A phenylalanine in a helix near the start of the target chain offered an aromatic ring to the binder, with two leucines and a pair of glutamates following close behind. The target was a bacterial protein of the nuclear transport factor 2 family, and the binder was a nanobody. The structures and all effects on binding came from prediction, so they are presumably sensible guesses, but none was measured.

Target sequence: MNHFIQLLEEELLSADVRQSREKMDQFLSADFFEFGSSGKTYDKKSVLENLRQLELKNSQIADFTIVVEEESLVICSYRLLLNSFPHSFRSSVWCNNNDEWQMRFHQASKID

Starting nanobody: EVQLVESGGGLVQAGGSLRLSCVASGISIDLKNMAWYRQPPGNERDWVATIVFSRIEYADSVKGRFTVSRDNAKNTLYLQMNSLEPEDTATYYCWDFNRNIWGQGTLVTVSS

Numbering ran sequentially along each chain, not by an antibody scheme. The ring belonged to target Phe4 and met Phe97 of the nanobody's CDR3, a loop that also reached target Asn96, Asp99 and Trp101. CDR2 lay across target Leu7, Leu8 and Glu11, and Lys32 of CDR1 paired with target Glu100. Each step was compared with the parent, meaning the best design up to that point.

The first step was F97Y. Binder Phe97 had rested against target Phe4 and made a backbone hydrogen bond to target Trp101. The mutation was predicted to stabilize the complex greatly, and it entered the parent. Tyrosine kept both interactions. Elsewhere, binder Phe53 gained contact with target Leu8 and binder Arg55 with target Leu7 and Glu11, while binder Asn98 lost a hydrogen bond to Trp101. The added hydroxyl had no evident partner, so the benefit may have come from a small shift in how the nanobody sat.

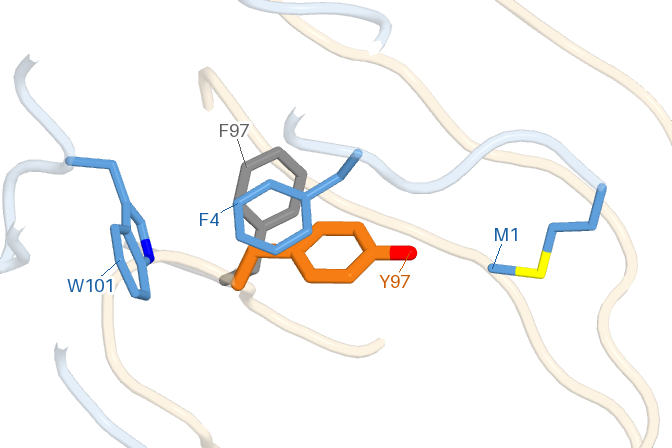
F97Y is shown with the old side chain in gray, the new one in orange, and target Met1, Phe4 and Trp101 in blue. The close-ups each come from a single predicted structure, whose polar contacts are dashed; only those that persist from model to model count as bonds in the text.

F53L/S54Y changed neighbors in CDR2. Phe53 had covered target Leu8, Glu11 and Phe27, and Ser54 had hydrogen-bonded to Glu11. The pair was predicted to destabilize the complex and was dropped. Leu53 touched target Leu8, Gln26 and Phe27, while Tyr54 reached Glu11, Lys23 and Phe27. However, binder Lys32 lost its bonds to target Gln26 and Glu100, losses that the new packing apparently did not repay.

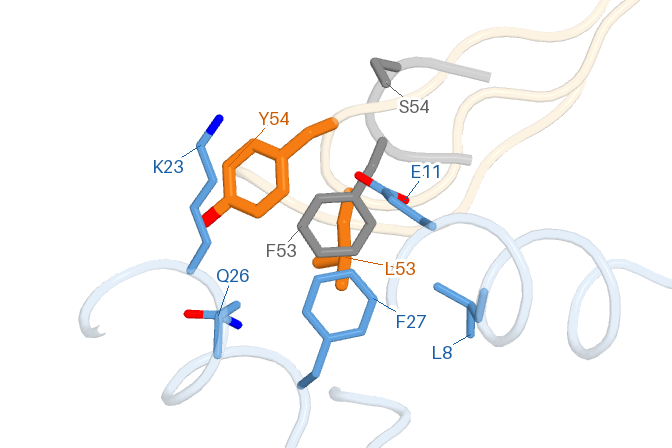
F53L/S54Y is shown among target Leu8, Glu11, Lys23, Gln26 and Phe27.

In N33L/T50G, the nanobody gave up an asparagine that grazed target Leu8 and a threonine that leaned on target Leu7. A large destabilization was predicted, and the parent stayed. No reliable binding pose emerged. Glycine may have left Leu7 uncovered, or leucine may have crowded the interface; the two effects could not be separated.

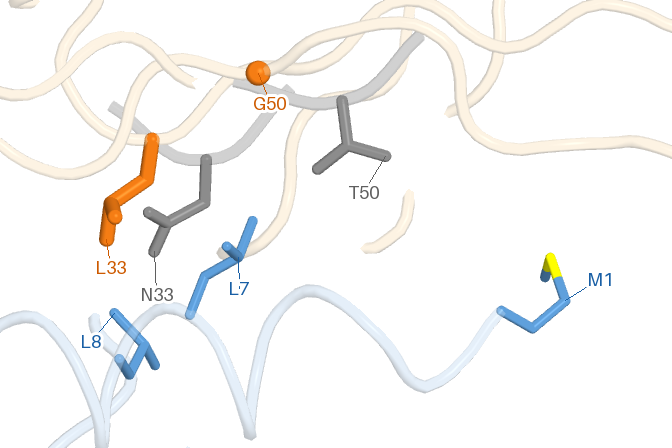
N33L/T50G is shown beside target Met1, Leu7 and Leu8.

Y97I replaced the CDR3 ring that met target Phe4, at the residue whose backbone bonded to target Trp101. Predicted stability was essentially unchanged, so tyrosine remained. Isoleucine still touched Phe4, now joined by binder Trp95, although the Trp101 bond and the contacts of binder Glu57 with target Asn2 disappeared. An aliphatic side chain could evidently serve here too.

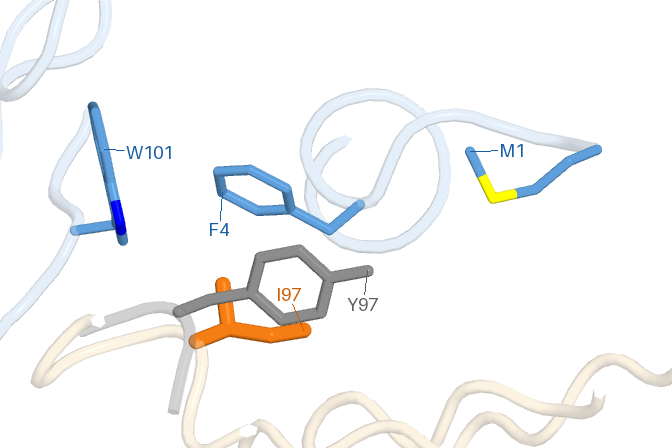
Y97I is shown with target Met1, Phe4 and Trp101.

N100E put an acid at a CDR3 position that had only brushed target Glu71. It was predicted neither to stabilize nor to destabilize the complex appreciably, and it was not kept. The new glutamate sat near the like charge of Glu71, perhaps with enough room and solvent to soften the repulsion.

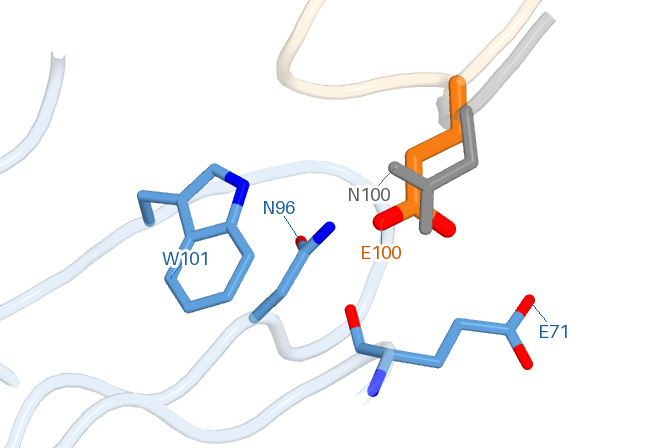
N100E is shown near target Glu71, Asn96 and Trp101.

R55Y/E57Y exchanged two charged CDR2 residues for rings. Arg55 had formed salt bridges with target Glu10 and Glu11 and touched Leu7. Glu57 had hydrogen-bonded to target Asn2 and lain against Leu7, close to the like charge of Glu10. This step was predicted to destabilize the complex severely and was discarded. The nanobody could not be placed with confidence, plausibly because it had lost charge pairing, gained too much bulk, or both.

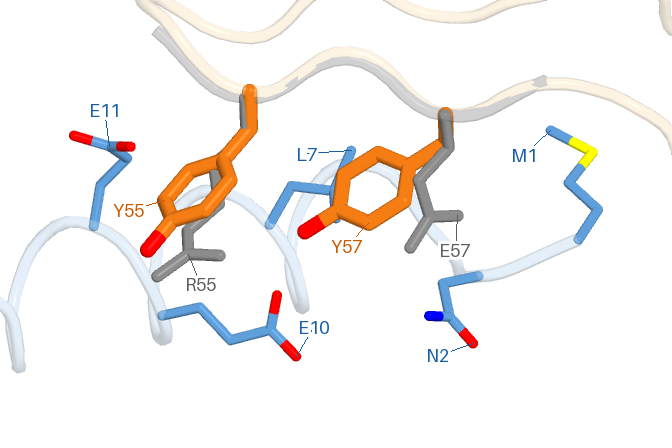
R55Y/E57Y is overlaid on the parent's pose, near target Asn2, Leu7, Glu10 and Glu11.

Next came N33P/V52E. Binder Asn33 had been at the fringe of target Leu8, whereas binder Val52 had nestled against both Leu7 and Leu8. The prediction was a strongly destabilized complex, which left the parent in place. No dependable pose was found. Burying a carboxylate against leucines is costly, though proline could also have distorted CDR1.

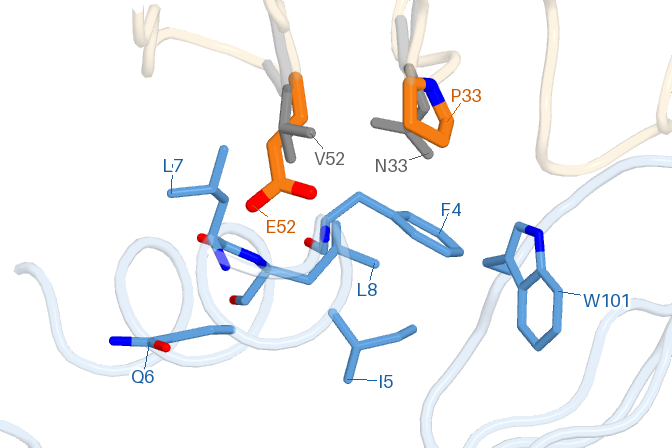
N33P/V52E is overlaid on the parent's pose, beside target Phe4, Leu7 and Leu8.

F53Q/N98Y altered two loops at once. Binder Phe53 had lain over target Leu8, Glu11 and Phe27, and binder Asn98 had touched target Asp99 and made a backbone hydrogen bond to target Asn96. Together the mutations were predicted to be highly destabilizing, and neither was retained. The binding geometry was uncertain. Glutamine may have been too polar for its patch, or tyrosine too large for its place.

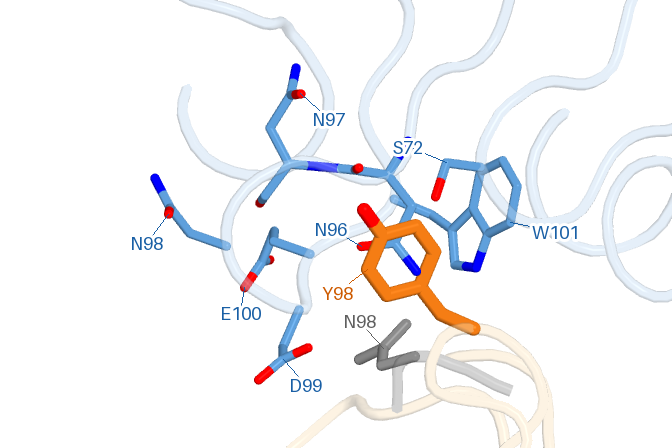
N98Y is overlaid on the parent's pose, near target Asn96, Asp99, Glu100 and Trp101.

F53G, on its own, removed the binder ring from target Leu8, Glu11 and Phe27. It was predicted to destabilize the complex greatly, so Phe53 stayed. No convincing pose remained. This single mutation suggested that the side chain supplied important nonpolar surface, although glycine could also have loosened the loop.

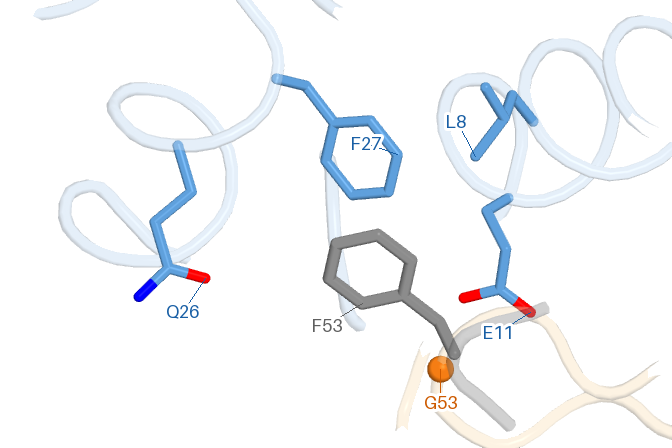
F53G is shown with target Leu8, Glu11, Gln26 and Phe27.

E57D/Y97F shortened the binder acid that touched target Asn2 and Leu7 and took the hydroxyl off the ring facing target Phe4. Predicted stability fell steeply, and the pair was set aside. The variant had no trustworthy pose. Undoing the earlier gain at position 97 was a likely contributor, but isoleucine had been tolerated there, so a simple need for the hydroxyl could not explain it.

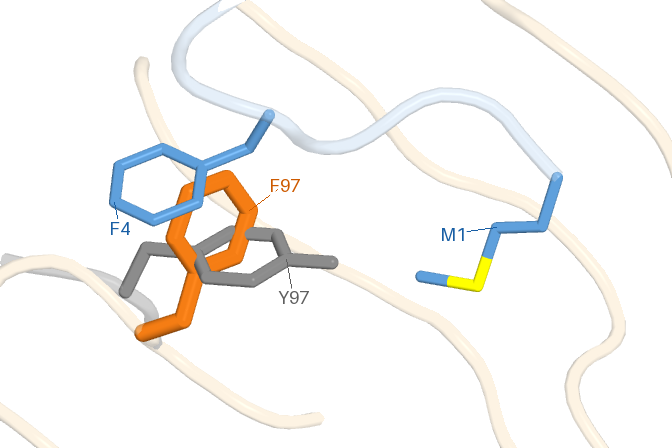
Y97F is overlaid on the parent's pose, beside target Met1 and Phe4.

F53Y added a hydroxyl to the binder ring lying on target Leu8, Glu11 and Phe27. This was predicted to stabilize the complex, and the variant became the parent. Tyrosine kept the same partners, while binder Lys32 lost its hydrogen bond to target Gln26. The contacts did not explain the gain. Possibly a ring with a polar tip suited a nonpolar patch bordered by polar residues.

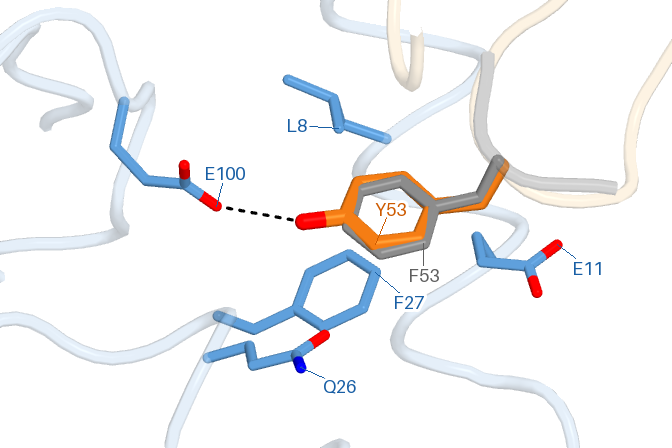
F53Y is shown among target Leu8, Glu11, Gln26, Phe27 and Glu100.

V52P targeted the CDR2 valine, which by then touched target Phe4 as well as Leu7 and Leu8. The complex was predicted to be much less stable, and valine was retained. The nanobody adopted a different pose, in which proline merely skimmed target Glu11. Proline restricts the backbone and lacks an amide hydrogen, so it may have reshaped the loop.

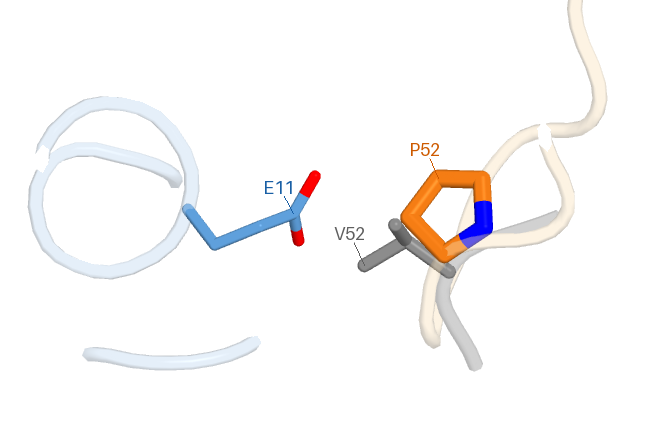
V52P is shown near target Glu11, with the parent overlaid on the variant's pose.

V52I/R99M enlarged the binder side chain against target Phe4, Leu7 and Leu8 and removed the CDR3 arginine that lay against target Asp99. A major destabilization was predicted, and the parent did not change. The pose could not be established. One extra carbon might have overfilled the space at position 52, but losing a positive charge beside an aspartate was also a possible cause.

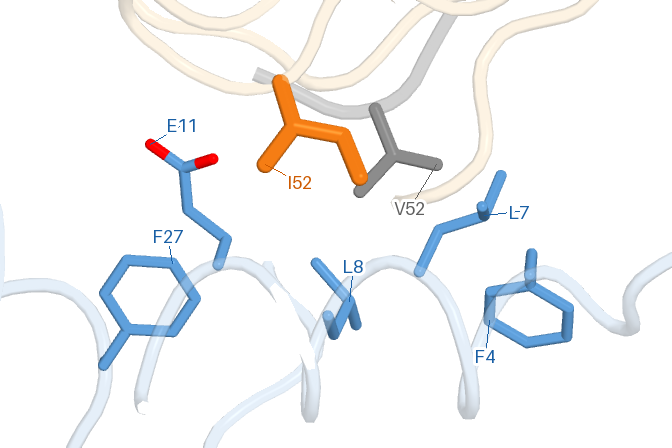
V52I is shown with target Phe4, Leu7, Leu8, Glu11 and Phe27.

V52W placed the largest side chain where binder valine had met target Phe4, Leu7 and Leu8. It was predicted to destabilize the complex sharply and was rejected. Again there was no reliable pose. Tryptophan is hydrophobic, so the result suggested that size and shape mattered here as well as nonpolar character.

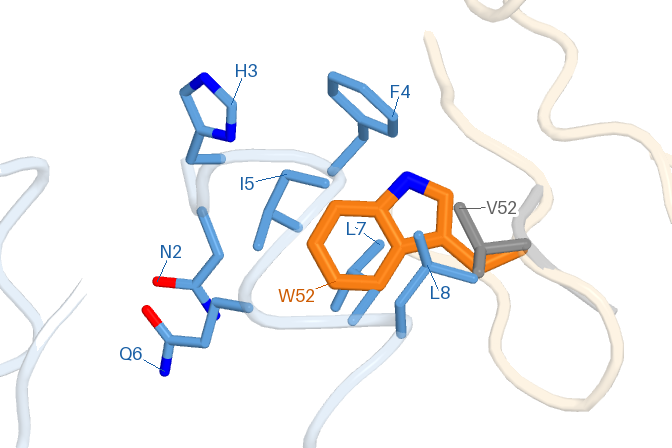
V52W is overlaid on the parent's pose, along target residues Asn2 to Leu8.

R55H replaced the binder arginine that lay along target Glu10 and Glu11, bonding to the backbone of the former and forming a salt bridge with the latter. The mutation was predicted to destabilize the complex, so arginine stayed. Histidine hydrogen-bonded to both glutamates and touched target Leu7, but the salt bridge was gone. A shorter, mostly neutral side chain was probably a poorer match for this acidic surface.

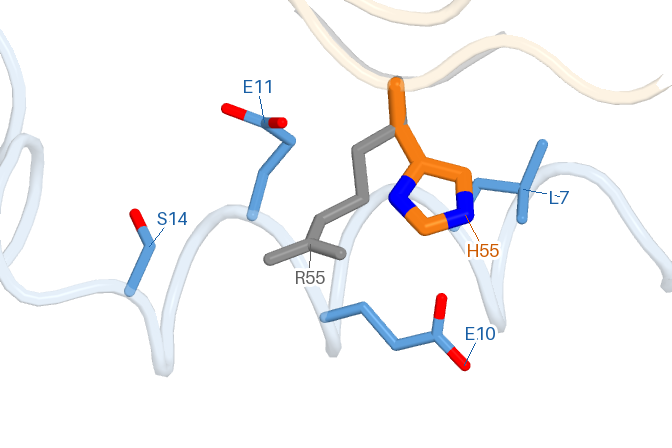
R55H is shown with target Leu7, Glu10, Glu11 and Ser14.

E57D/N100K combined changes in CDR2 and CDR3. Binder Glu57 had bonded to target Asn2 and touched Leu7 while sitting near Glu10, and binder Asn100 had hardly reached target Glu71. The pair was predicted to stabilize the complex, and both mutations passed into the parent. Asp57 kept the bonds to Asn2 and no longer approached Leu7 or the like charge of Glu10. Lys100 lay against Glu71 and hydrogen-bonded to its backbone and to target Ser72. Reduced repulsion and the new bonds could each have helped, but neither mutation was tried alone.

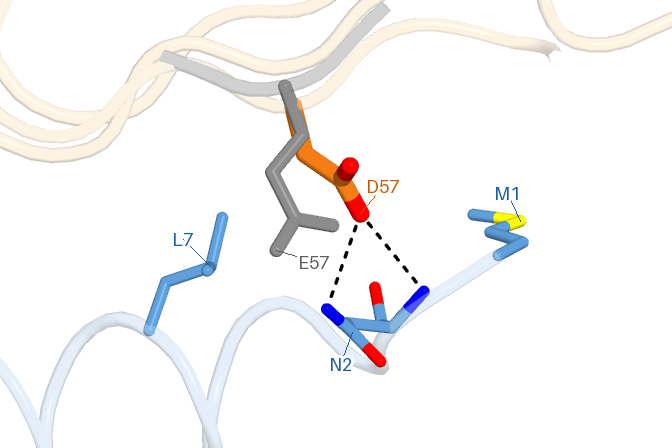
E57D is shown beside target Met1, Asn2 and Leu7.

K32E/N33A reversed the charge of the CDR1 lysine paired with target Glu100 and trimmed the asparagine at the edge of target Leu8. The prediction was a destabilized complex, and the step was not carried forward. Neither new residue held a lasting contact, and binder Val52 lost touch with target Phe4. Binder Ser54 and Arg55 gained backbone bonds to target Glu11, but these seemingly did not make up for losses that included the salt bridge.

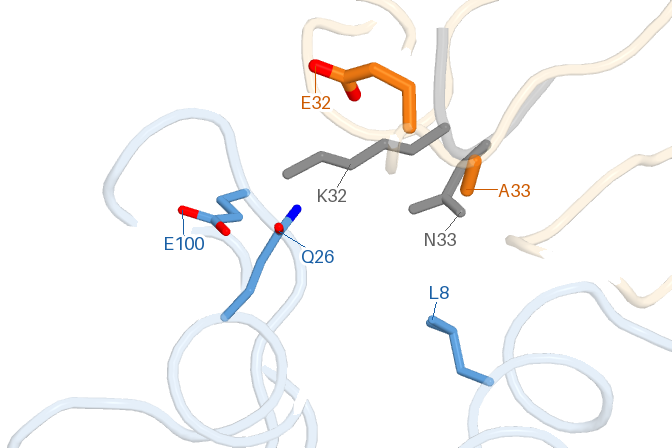
K32E/N33A is shown with target Leu8, Gln26 and Glu100.

I29G removed a CDR1 side chain that had no persistent contact with the target. Predicted stability hardly moved, and isoleucine was kept. Glycine likewise stayed clear of the target, while binder Lys32 gained packing on target Glu100 and binder Asp57 lost a hydrogen bond to target Asn2. The position appeared to lie outside the working interface.

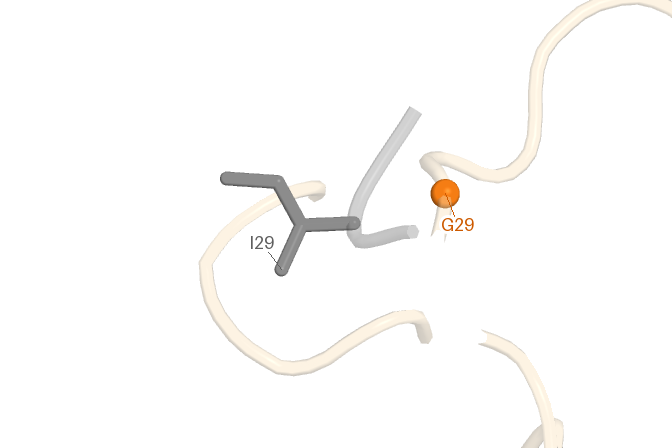
I29G is shown with the parent overlaid on the variant's pose, and no target residue is near enough to be drawn.

The best design therefore carried F53Y/E57D/F97Y/N100K. Its interface was modelled with confidence, and its complex was predicted to be far more stable than the starting one.

Final nanobody: EVQLVESGGGLVQAGGSLRLSCVASGISIDLKNMAWYRQPPGNERDWVATIVYSRIDYADSVKGRFTVSRDNAKNTLYLQMNSLEPEDTATYYCWDYNRKIWGQGTLVTVSS

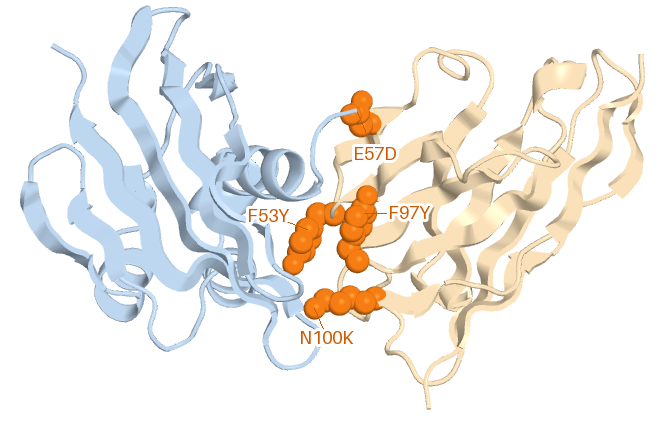
The whole final complex is shown with the target in pale blue, the nanobody in pale orange, and side chains that differ from the start as orange spheres.

Overall, the predictions favored a close nonpolar fit over target Phe4, Leu7, Leu8 and Phe27. On the binder, this meant a compact valine at 52 and an aromatic ring at 53, preferably tyrosine. At 97, facing Phe4, tyrosine did much better than phenylalanine, and isoleucine about matched it.

Around that core, the predictions favored positive side chains facing the target's acids: binder Arg55 at Glu10 and Glu11, and Lys32 at Glu100. Binder Lys100 near target Glu71 was favored together with a short acid at 57 that bonded to target Asn2. The evidence was firmest for Arg55, since the others changed only in pairs. The clearest things to avoid, by these predictions, were proline or a bulky ring at 52, stripping the side chain from 53, and giving up the salt bridges to the target's glutamates.